Q: A tyrosine sits at one edge of a helical site on the target, cytochrome b pre-mRNA-processing protein 3 from Parvularculaceae, or possibly one domain of it. The target sequence is MALATLKDRLARAFGHDPEQAAAVDLYTRIVAQAREPAFYTDYGVPDTVEGRYDLLTLHMFLVLRRLKREAGQTKPFAQKLFDVMFRNMDDSLREMGVGDLKVGAKVRGLAEDFYGRLGAYERALDAEGSLDDAISRNVFGEDASPAAPRLAAYTRTADRALGTQAIADLKSGHVTFPDPETTQESMEEPR

The starting minibinder, 65 residues long, is MKTSWSELSEEEKKKILKKVRKAIKKGDFEALEVAREELGNLGASEKDEPKYLWDVLFELFFDDD

The predicted pose of the binder on its target:
């Protein structure tokens, strides 16, 4: 689905509140980044529904982590962003032909899976776990994937870049991510 | 006997979420599986269980102080 069509659908779903519109804009930019071809052609992420979900959840994590650093002023906005993702997952399942009776169970499964990923990524970036391992398992479906270190380097670069971005810009629906084409594997995971 | 999430006090909710966050932070797979089942049981009577689980997910991640 084209990004403009996705944005229009989500905008209609949530009404005309400016803060809600900014959350839709931010979500759409997160989706746009997660769709960058380099992740699938150069980083080795499978170009499947599952691989696209893996990249979306990684980028959502990065933004939610940044918002959480200033939770006192961002929690209502972060909830709106999270609700946009929920609606998009529900809509996507219905578009793939999942019947009304089964969508709830599949959304439940996605929610539980998403939470496990968020925990693993956060532990890793807090230096309480291995980001290479978290990415290897959650994106590449295996232990010690040789593809994981490059995506981990991108993820660390994105985390640092988000750390320098103003909350006001994020709450206006603006985010900047590193260019995956120029990010190079330059680090081994810390011991 | 099951109790629904909506019937819990704010203090009871915080206690449950604190235990779940601790299990996640430690990477305790067994404790996390127990916590997932408990949250599912609390949501079994919720009007929209998928949304309930999504909202609980947000609280678990975002209110981690």
């Amino acid at each position: 689905m084209a990004l403009a069509t996705l944005k229009d659908r989500l905008a209609r779903a949530f009404g005309h509140d400016p803060e809600q519109a900014a959350a839709v804009d931010l979500y759409t930019r997160i989706v746009a980044q997660a769709r960058e071809p380099a992740f699938y052609t150069d980083y080795g992420v499978p170009d499947t529904v599952e691989g696209r979900y893996d990249l979306l959840t990684l980028h959502m994590f990065l933004v939610l982590r940044r918002l959480k650093r200033e939770a006192g002023q961002t929690k209502p906005f972060a909830q709106k962003l999270f609700d946009v993702m929920f609606r998009n997952m529900d809509d996507s399942l219905r578009e793939m032909g999942v019947g009304d009776l089964k969508v709830g169970a599949k959304v439940r499964g996605l929610a539980e899976d998403f939470y496990g990923r968020l925990g693993a990524y956060e532990r890793a970036l807090d230096a309480e776990g291995s980001l290479d391992d978290a990415i290897s398992r959650n994106v590449f479906g295996e232990d010690a994937s040789p593809a994981a270190p490059r995506l981990a380097a991108y993820t660390r670069t994105a985390d640092r870049a988000l750390g320098t971005q103003a909350i006001a810009d994020l709450k206006s629906g603006h985010v900047t991510f590193p260019d995956p084409e120029t990010t190079q594997e330059s680090m081994e995971e810390p011991r | 006997m099951k109790t629904s999430w909506s019937e819990l006090s704010e203090e009871e909710k915080k206690k449950i979420l604190k235990k779940v966050r601790k299990a996640i932070k430690k990477g305790d797979f067994e404790a996390l599986e127990v916590a997932r089942e408990e949250l599912g049981n609390l949501g079994a009577s919720e009007k929209d269980e998928p949304k309930y689980l999504w909202d609980v997910l947000f609280e678990l991640f975002f209110d981690d102080d």

How do they meet?

A: The binder's third helix lays Trp54, Leu57, Phe58, Phe61 and Phe62 along the site, flanked by salt bridges, while its first helix reaches that tyrosine, the target's Tyr115. All structures and outcomes here are computed predictions, not measurements.

Q: What does the binder edit Phe61Leu do?

A: The prediction stays level, so the parent sequence, the best so far, stands. Leucine keeps the backbone hydrogen bond to the target's Lys68 and the contact with Leu118, trading Leu64 and Glu122 for Phe82. A ring seems optional here.

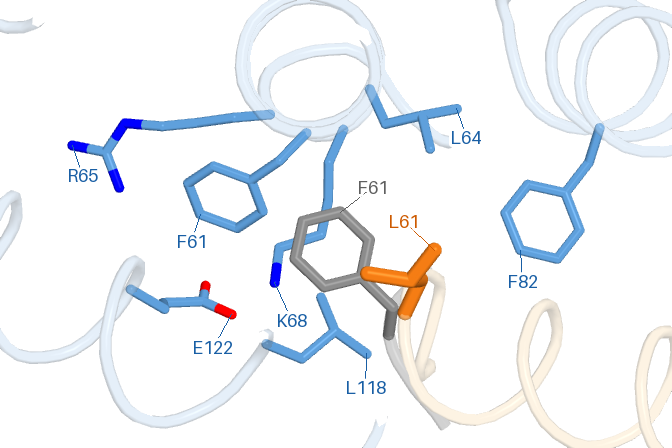
Phe61Leu near the target's Lys68, Phe82 and Leu118, with the old side chain gray, the new one orange and target residues blue. In every panel, a dashed line is a polar contact in that particular model; the description keeps to bonds found in a majority of the models.

Q: And Ile24Ala, in the first helix?

A: A predicted gain, and it enters the parent sequence. Isoleucine rests against the target's Tyr115, which alanine only grazes. Elsewhere, binder Arg36 pairs with target Glu112, though it also nears the like-charged Arg108. Less bulk may let the binder settle differently.

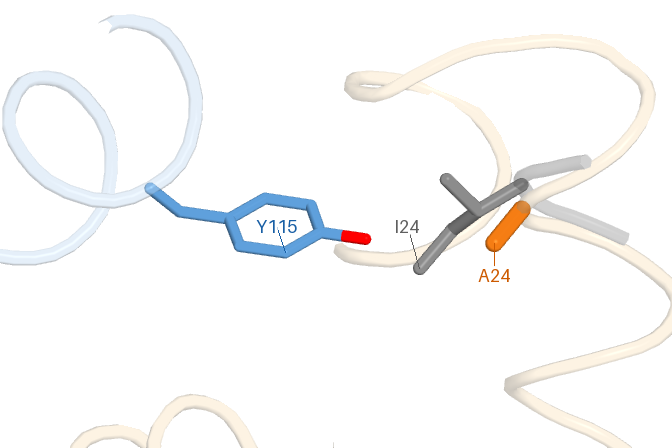
Ile24Ala beside the target's Tyr115, with the old binder laid onto the new pose.

Q: What about Asp28His+Lys51Arg?

A: Together they make no real predicted difference and are dropped. Histidine, in the second helix, keeps aspartate's contact with the target's Tyr115 and adds Gly116. Arginine, like lysine, pairs with Asp83 and leans on Phe86.

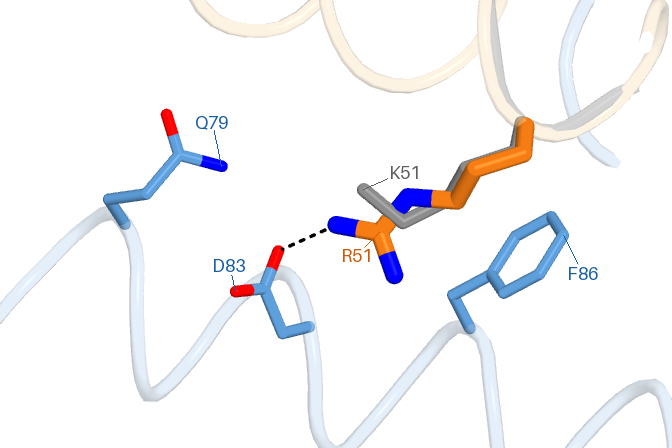
Lys51Arg with the target's Gln79, Asp83 and Phe86.

Q: How does Phe58Leu fare?

A: It brings a predicted loss. Phenylalanine spans the target's Lys75, Ala78, Gln79 and Phe82, while leucine reaches only the last two. Binder Trp54 also loses its hydrogen bond to the target's Phe82 backbone. The broad ring probably helps seat the helix.

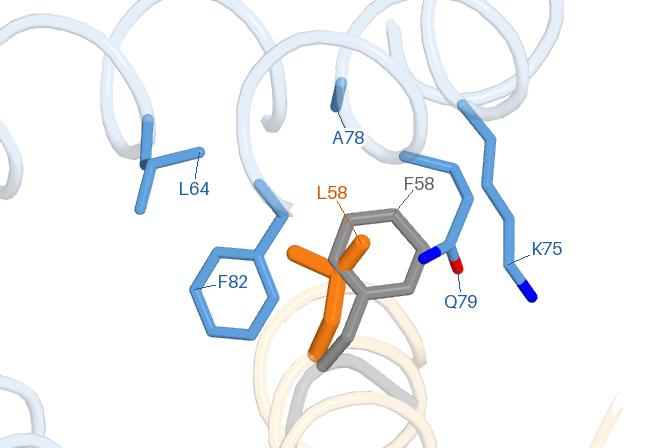
Phe58Leu among the target's Lys75, Ala78, Gln79 and Phe82.

Q: Pro50Phe, near the start of the third helix?

A: The result is a predicted loss. Proline nestles against the target's Phe86, Gly104 and Val107; phenylalanine exchanges Gly104 for Ala111. A compact residue may fit better over glycine, and proline suits a helix's first turn.

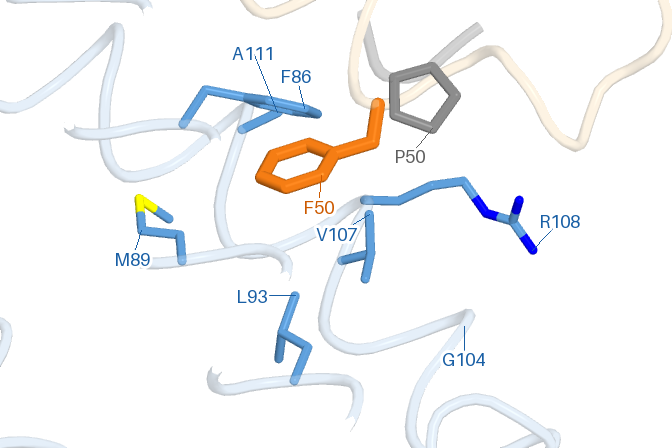
Pro50Phe near the target's Phe86, Gly104, Val107 and Ala111.

Q: What comes of Asp28Pro?

A: This step yields a predicted gain and is kept. Proline touches the target's Tyr115 and Gly116, and binder Ala24 and Leu32 settle against Tyr115 and Ala111 respectively, although Arg36 loses its salt bridge. Histidine reaches Gly116 too, so proline's rigidity is a likelier explanation than that contact.

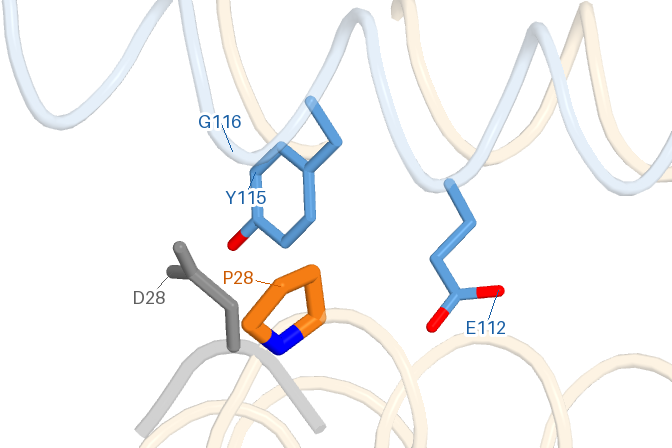
Asp28Pro beside the target's Glu112, Tyr115 and Gly116.

Q: With Ala24 and Pro28 in place, what does Ala31Trp do?

A: The prediction hardly moves, and alanine stays. It only brushes the target's Tyr115, whereas tryptophan covers Tyr115 and Ala111. However, binder residues 24, 28 and 32 each give up a contact, perhaps cancelling the benefit.

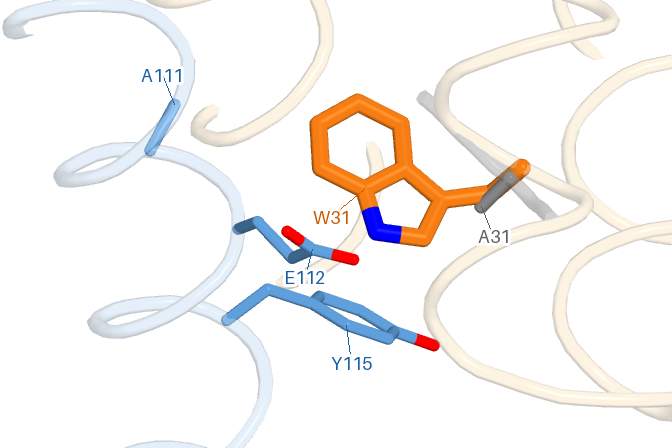
Ala31Trp with the target's Ala111, Glu112 and Tyr115.

Q: And Phe29Tyr?

A: Neither a predicted gain nor a loss, so it is set aside. Both rings lie against the target's Glu112, and the added hydroxyl finds no hydrogen bond across the interface.

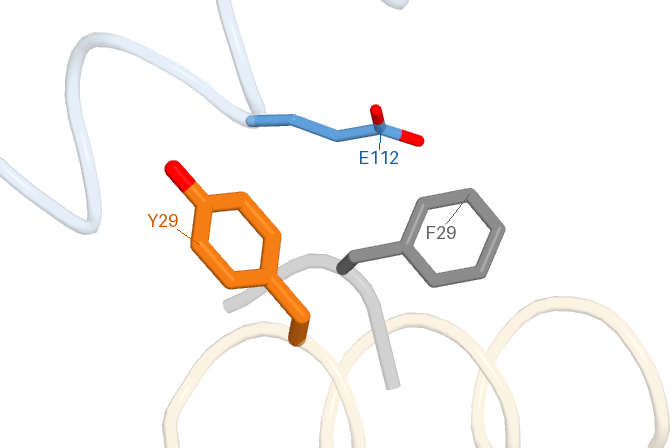
Phe29Tyr next to the target's Glu112.

Q: How about Trp54Tyr?

A: That gives a predicted loss. Tryptophan hydrogen-bonds to the target's Phe82 backbone and fits among Phe82, Met85, Phe86, Ala111 and Phe114. Tyrosine loses the bond and touches only Phe82 and Phe86. The pocket appears to need the larger indole and its NH donor.

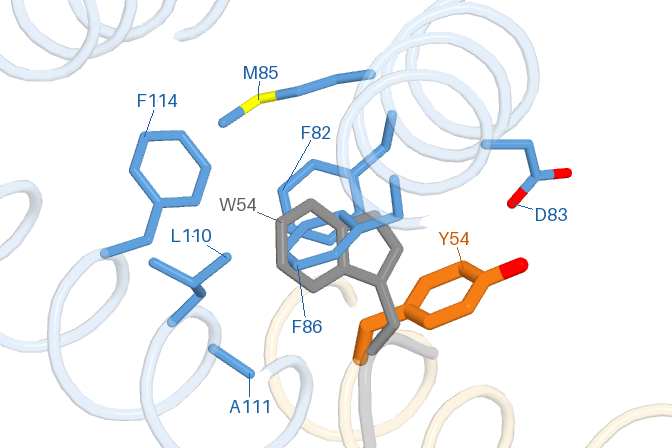
Trp54Tyr amid the target's Phe82, Met85, Phe86, Ala111 and Phe114.

Q: Leu53Ile, one position earlier?

A: The predicted outcome is a draw, and leucine remains. Either isomer rests against the target's Arg108, whose long stem offers a nonpolar surface apparently indifferent to the branching.

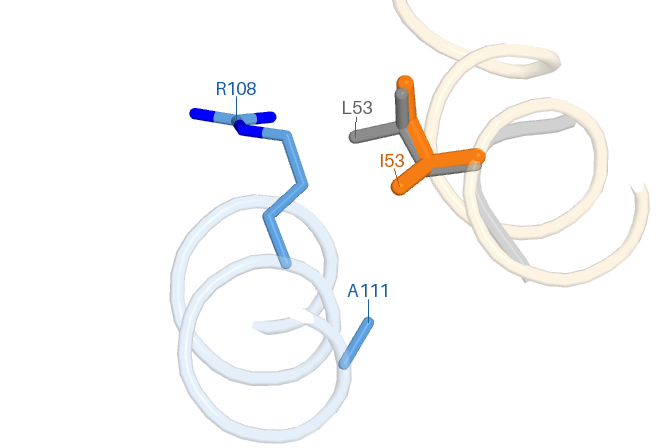
Leu53Ile near the target's Arg108 and Ala111.

Q: What happens with Leu32Met?

A: It comes out about even in the prediction and is not adopted. Leucine contacts the target's Ala111 and Glu112, and the more flexible methionine only Glu112, at no evident cost.

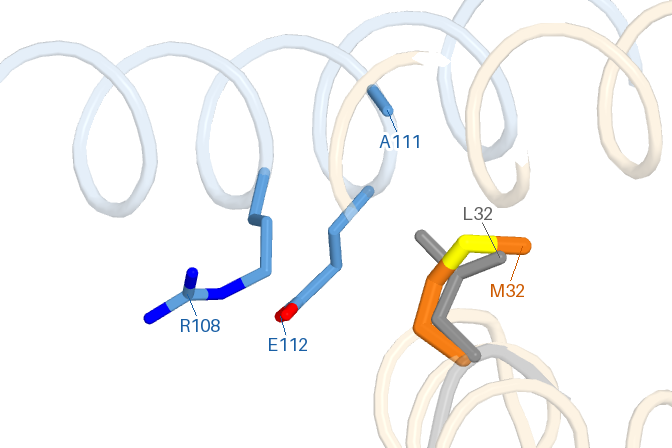
Leu32Met with the target's Arg108, Ala111 and Glu112.

Q: And Glu59Lys?

A: A predicted loss follows. Glutamate forms a salt bridge with the target's Lys75, and lysine presumably turns that attraction into repulsion. Binder Asp55 also loses its hydrogen bond to the target's Gln79.

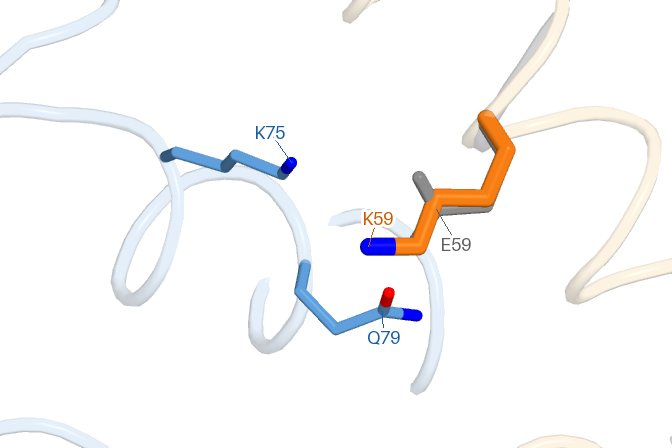
Glu59Lys beside the target's Lys75 and Gln79.

Q: What does Phe62Tyr change?

A: Little in the predicted outcome, so phenylalanine stays. Both rings sit among the target's Leu67, Lys68, Ala71, Lys75 and Ala78. Tyrosine leaves Leu64 but hydrogen-bonds to Thr74 and the backbone of Leu67 and Lys68. Those bonds may merely repay the cost of taking a hydroxyl out of water.

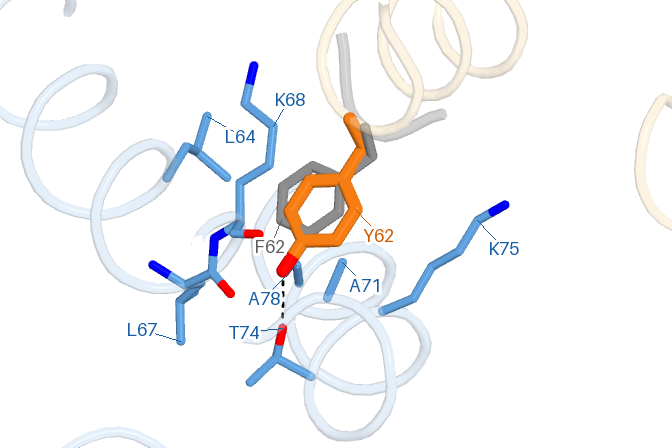
Phe62Tyr among the target's Leu67, Lys68, Ala71, Thr74 and Lys75.

Q: How does Phe29Lys+Leu32Phe turn out?

A: The pair delivers a predicted gain, and both join the parent sequence. Phe32 keeps leucine's contacts with the target's Ala111 and Glu112 and extends to Tyr115. Lys29 has only slight contact with Glu112, where the old ring rested. Wider coverage or a more favorable charge could contribute, but neither edit is assessed alone.

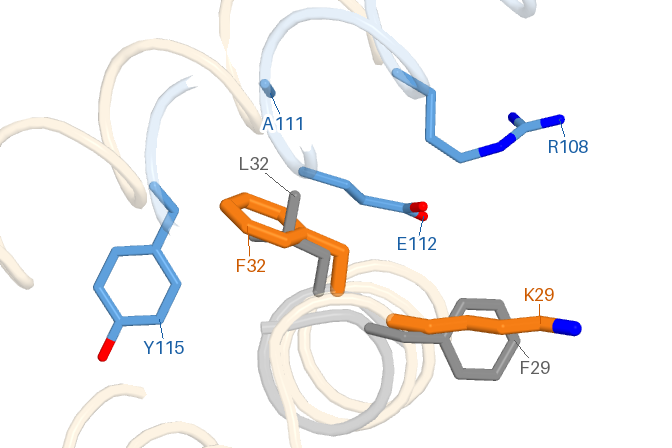
Leu32Phe and Phe29Lys near the target's Ala111, Glu112 and Tyr115.

Q: Leu57Lys, in the middle of the third helix?

A: Here the prediction shows a loss. Leucine touches the target's Phe82, Ala111, Phe114 and Tyr115. Lysine abandons both phenylalanines and reaches Glu112, while binder Phe32 sheds contacts. This hydrophobic patch probably accommodates a charge poorly.

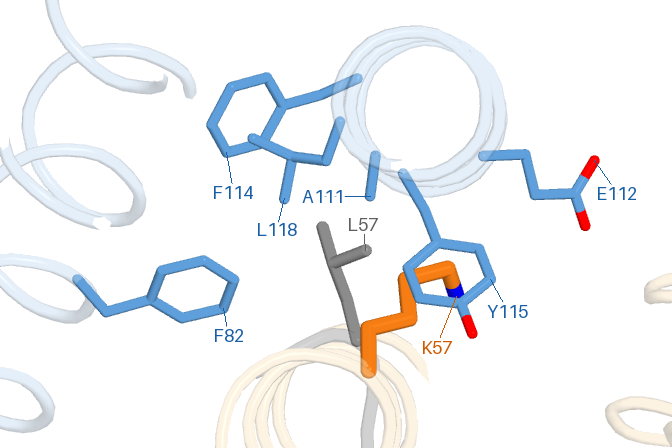
Leu57Lys with the target's Phe82, Ala111, Glu112, Phe114 and Tyr115.

Q: What about Phe32Tyr?

A: It registers as a predicted loss. The ring retains the target's Glu112 but comes away from Ala111 and Tyr115. The hydroxyl may be too polar or too bulky to occupy phenylalanine's spot.

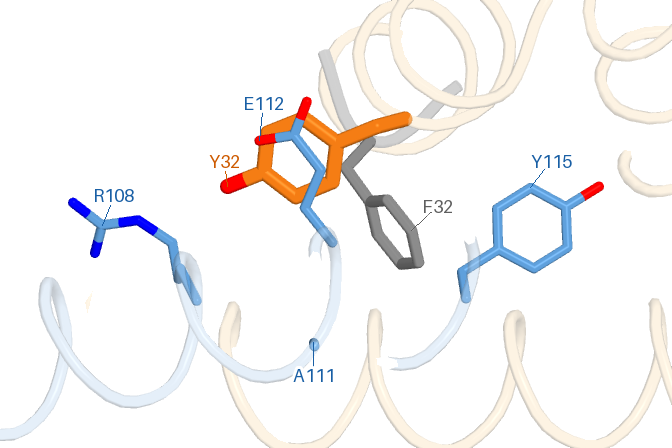
Phe32Tyr near the target's Ala111, Glu112 and Tyr115.

Q: And Phe32Trp+Asp63Glu?

A: Together they produce a predicted loss. Tryptophan keeps phenylalanine's target neighbors, though binder Ala24 parts from the target's Tyr115. In the binder's tail, Glu63 gives up aspartate's salt bridge to the target's Lys75, and Asp64 loses its own to Lys68. The broken bridges are plausible causes, but the edits cannot be separated.

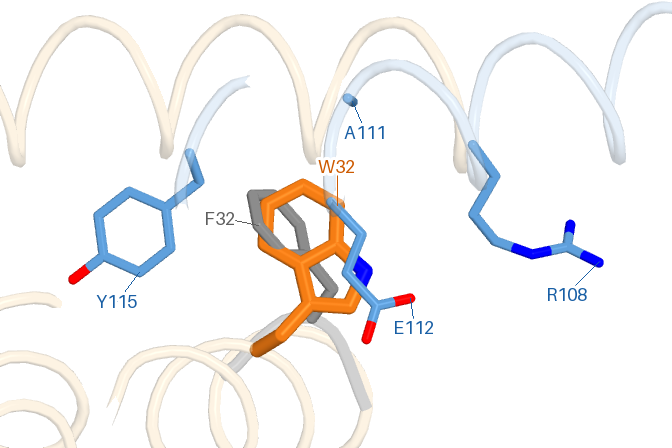
Phe32Trp with the target's Ala111, Glu112 and Tyr115.

Q: Which design is best overall?

A: The one carrying Ile24Ala+Asp28Pro+Phe29Lys+Leu32Phe, a large predicted gain over the start, with a confidently modelled interface. Its sequence is MKTSWSELSEEEKKKILKKVRKAAKKGPKEAFEVAREELGNLGASEKDEPKYLWDVLFELFFDDD

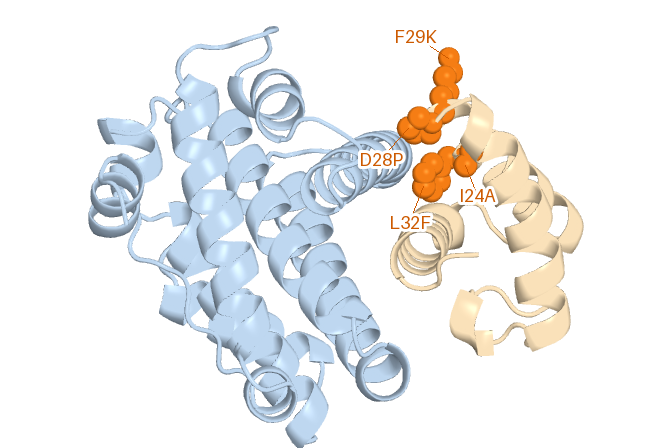
The final complex, target pale blue and binder pale orange, with side chains that differ from the start as orange spheres.

Q: What does this target want from a binder?

A: The predictions favor a hydrophobic stripe on the third helix: compact Pro50 over the target's Gly104, Trp54 filling the pocket by Phe82 and bonding to its backbone, nonpolar Leu57 against Phe114, and a broad Phe58 ring over Ala78. Positions 53, 61 and 62 tolerate the conservative swaps tried.

At the rim, the predictions favor an acid at binder position 59 facing the target's Lys75. The best design also pairs its Glu49, Lys51, Asp63 and Asp64 with the target's Arg108, Asp83, Lys75 and Lys68, respectively. Around the target's Tyr115, the favored combination is small Ala24, rigid Pro28 and Phe32, the last accompanied by Lys29.

They disfavor smaller side chains at 54 and 58, a bulky ring at 50, positive charge at 57 or 59, and a ring hydroxyl at 32. Extra contacts or hydrogen bonds alone do not ensure a predicted gain.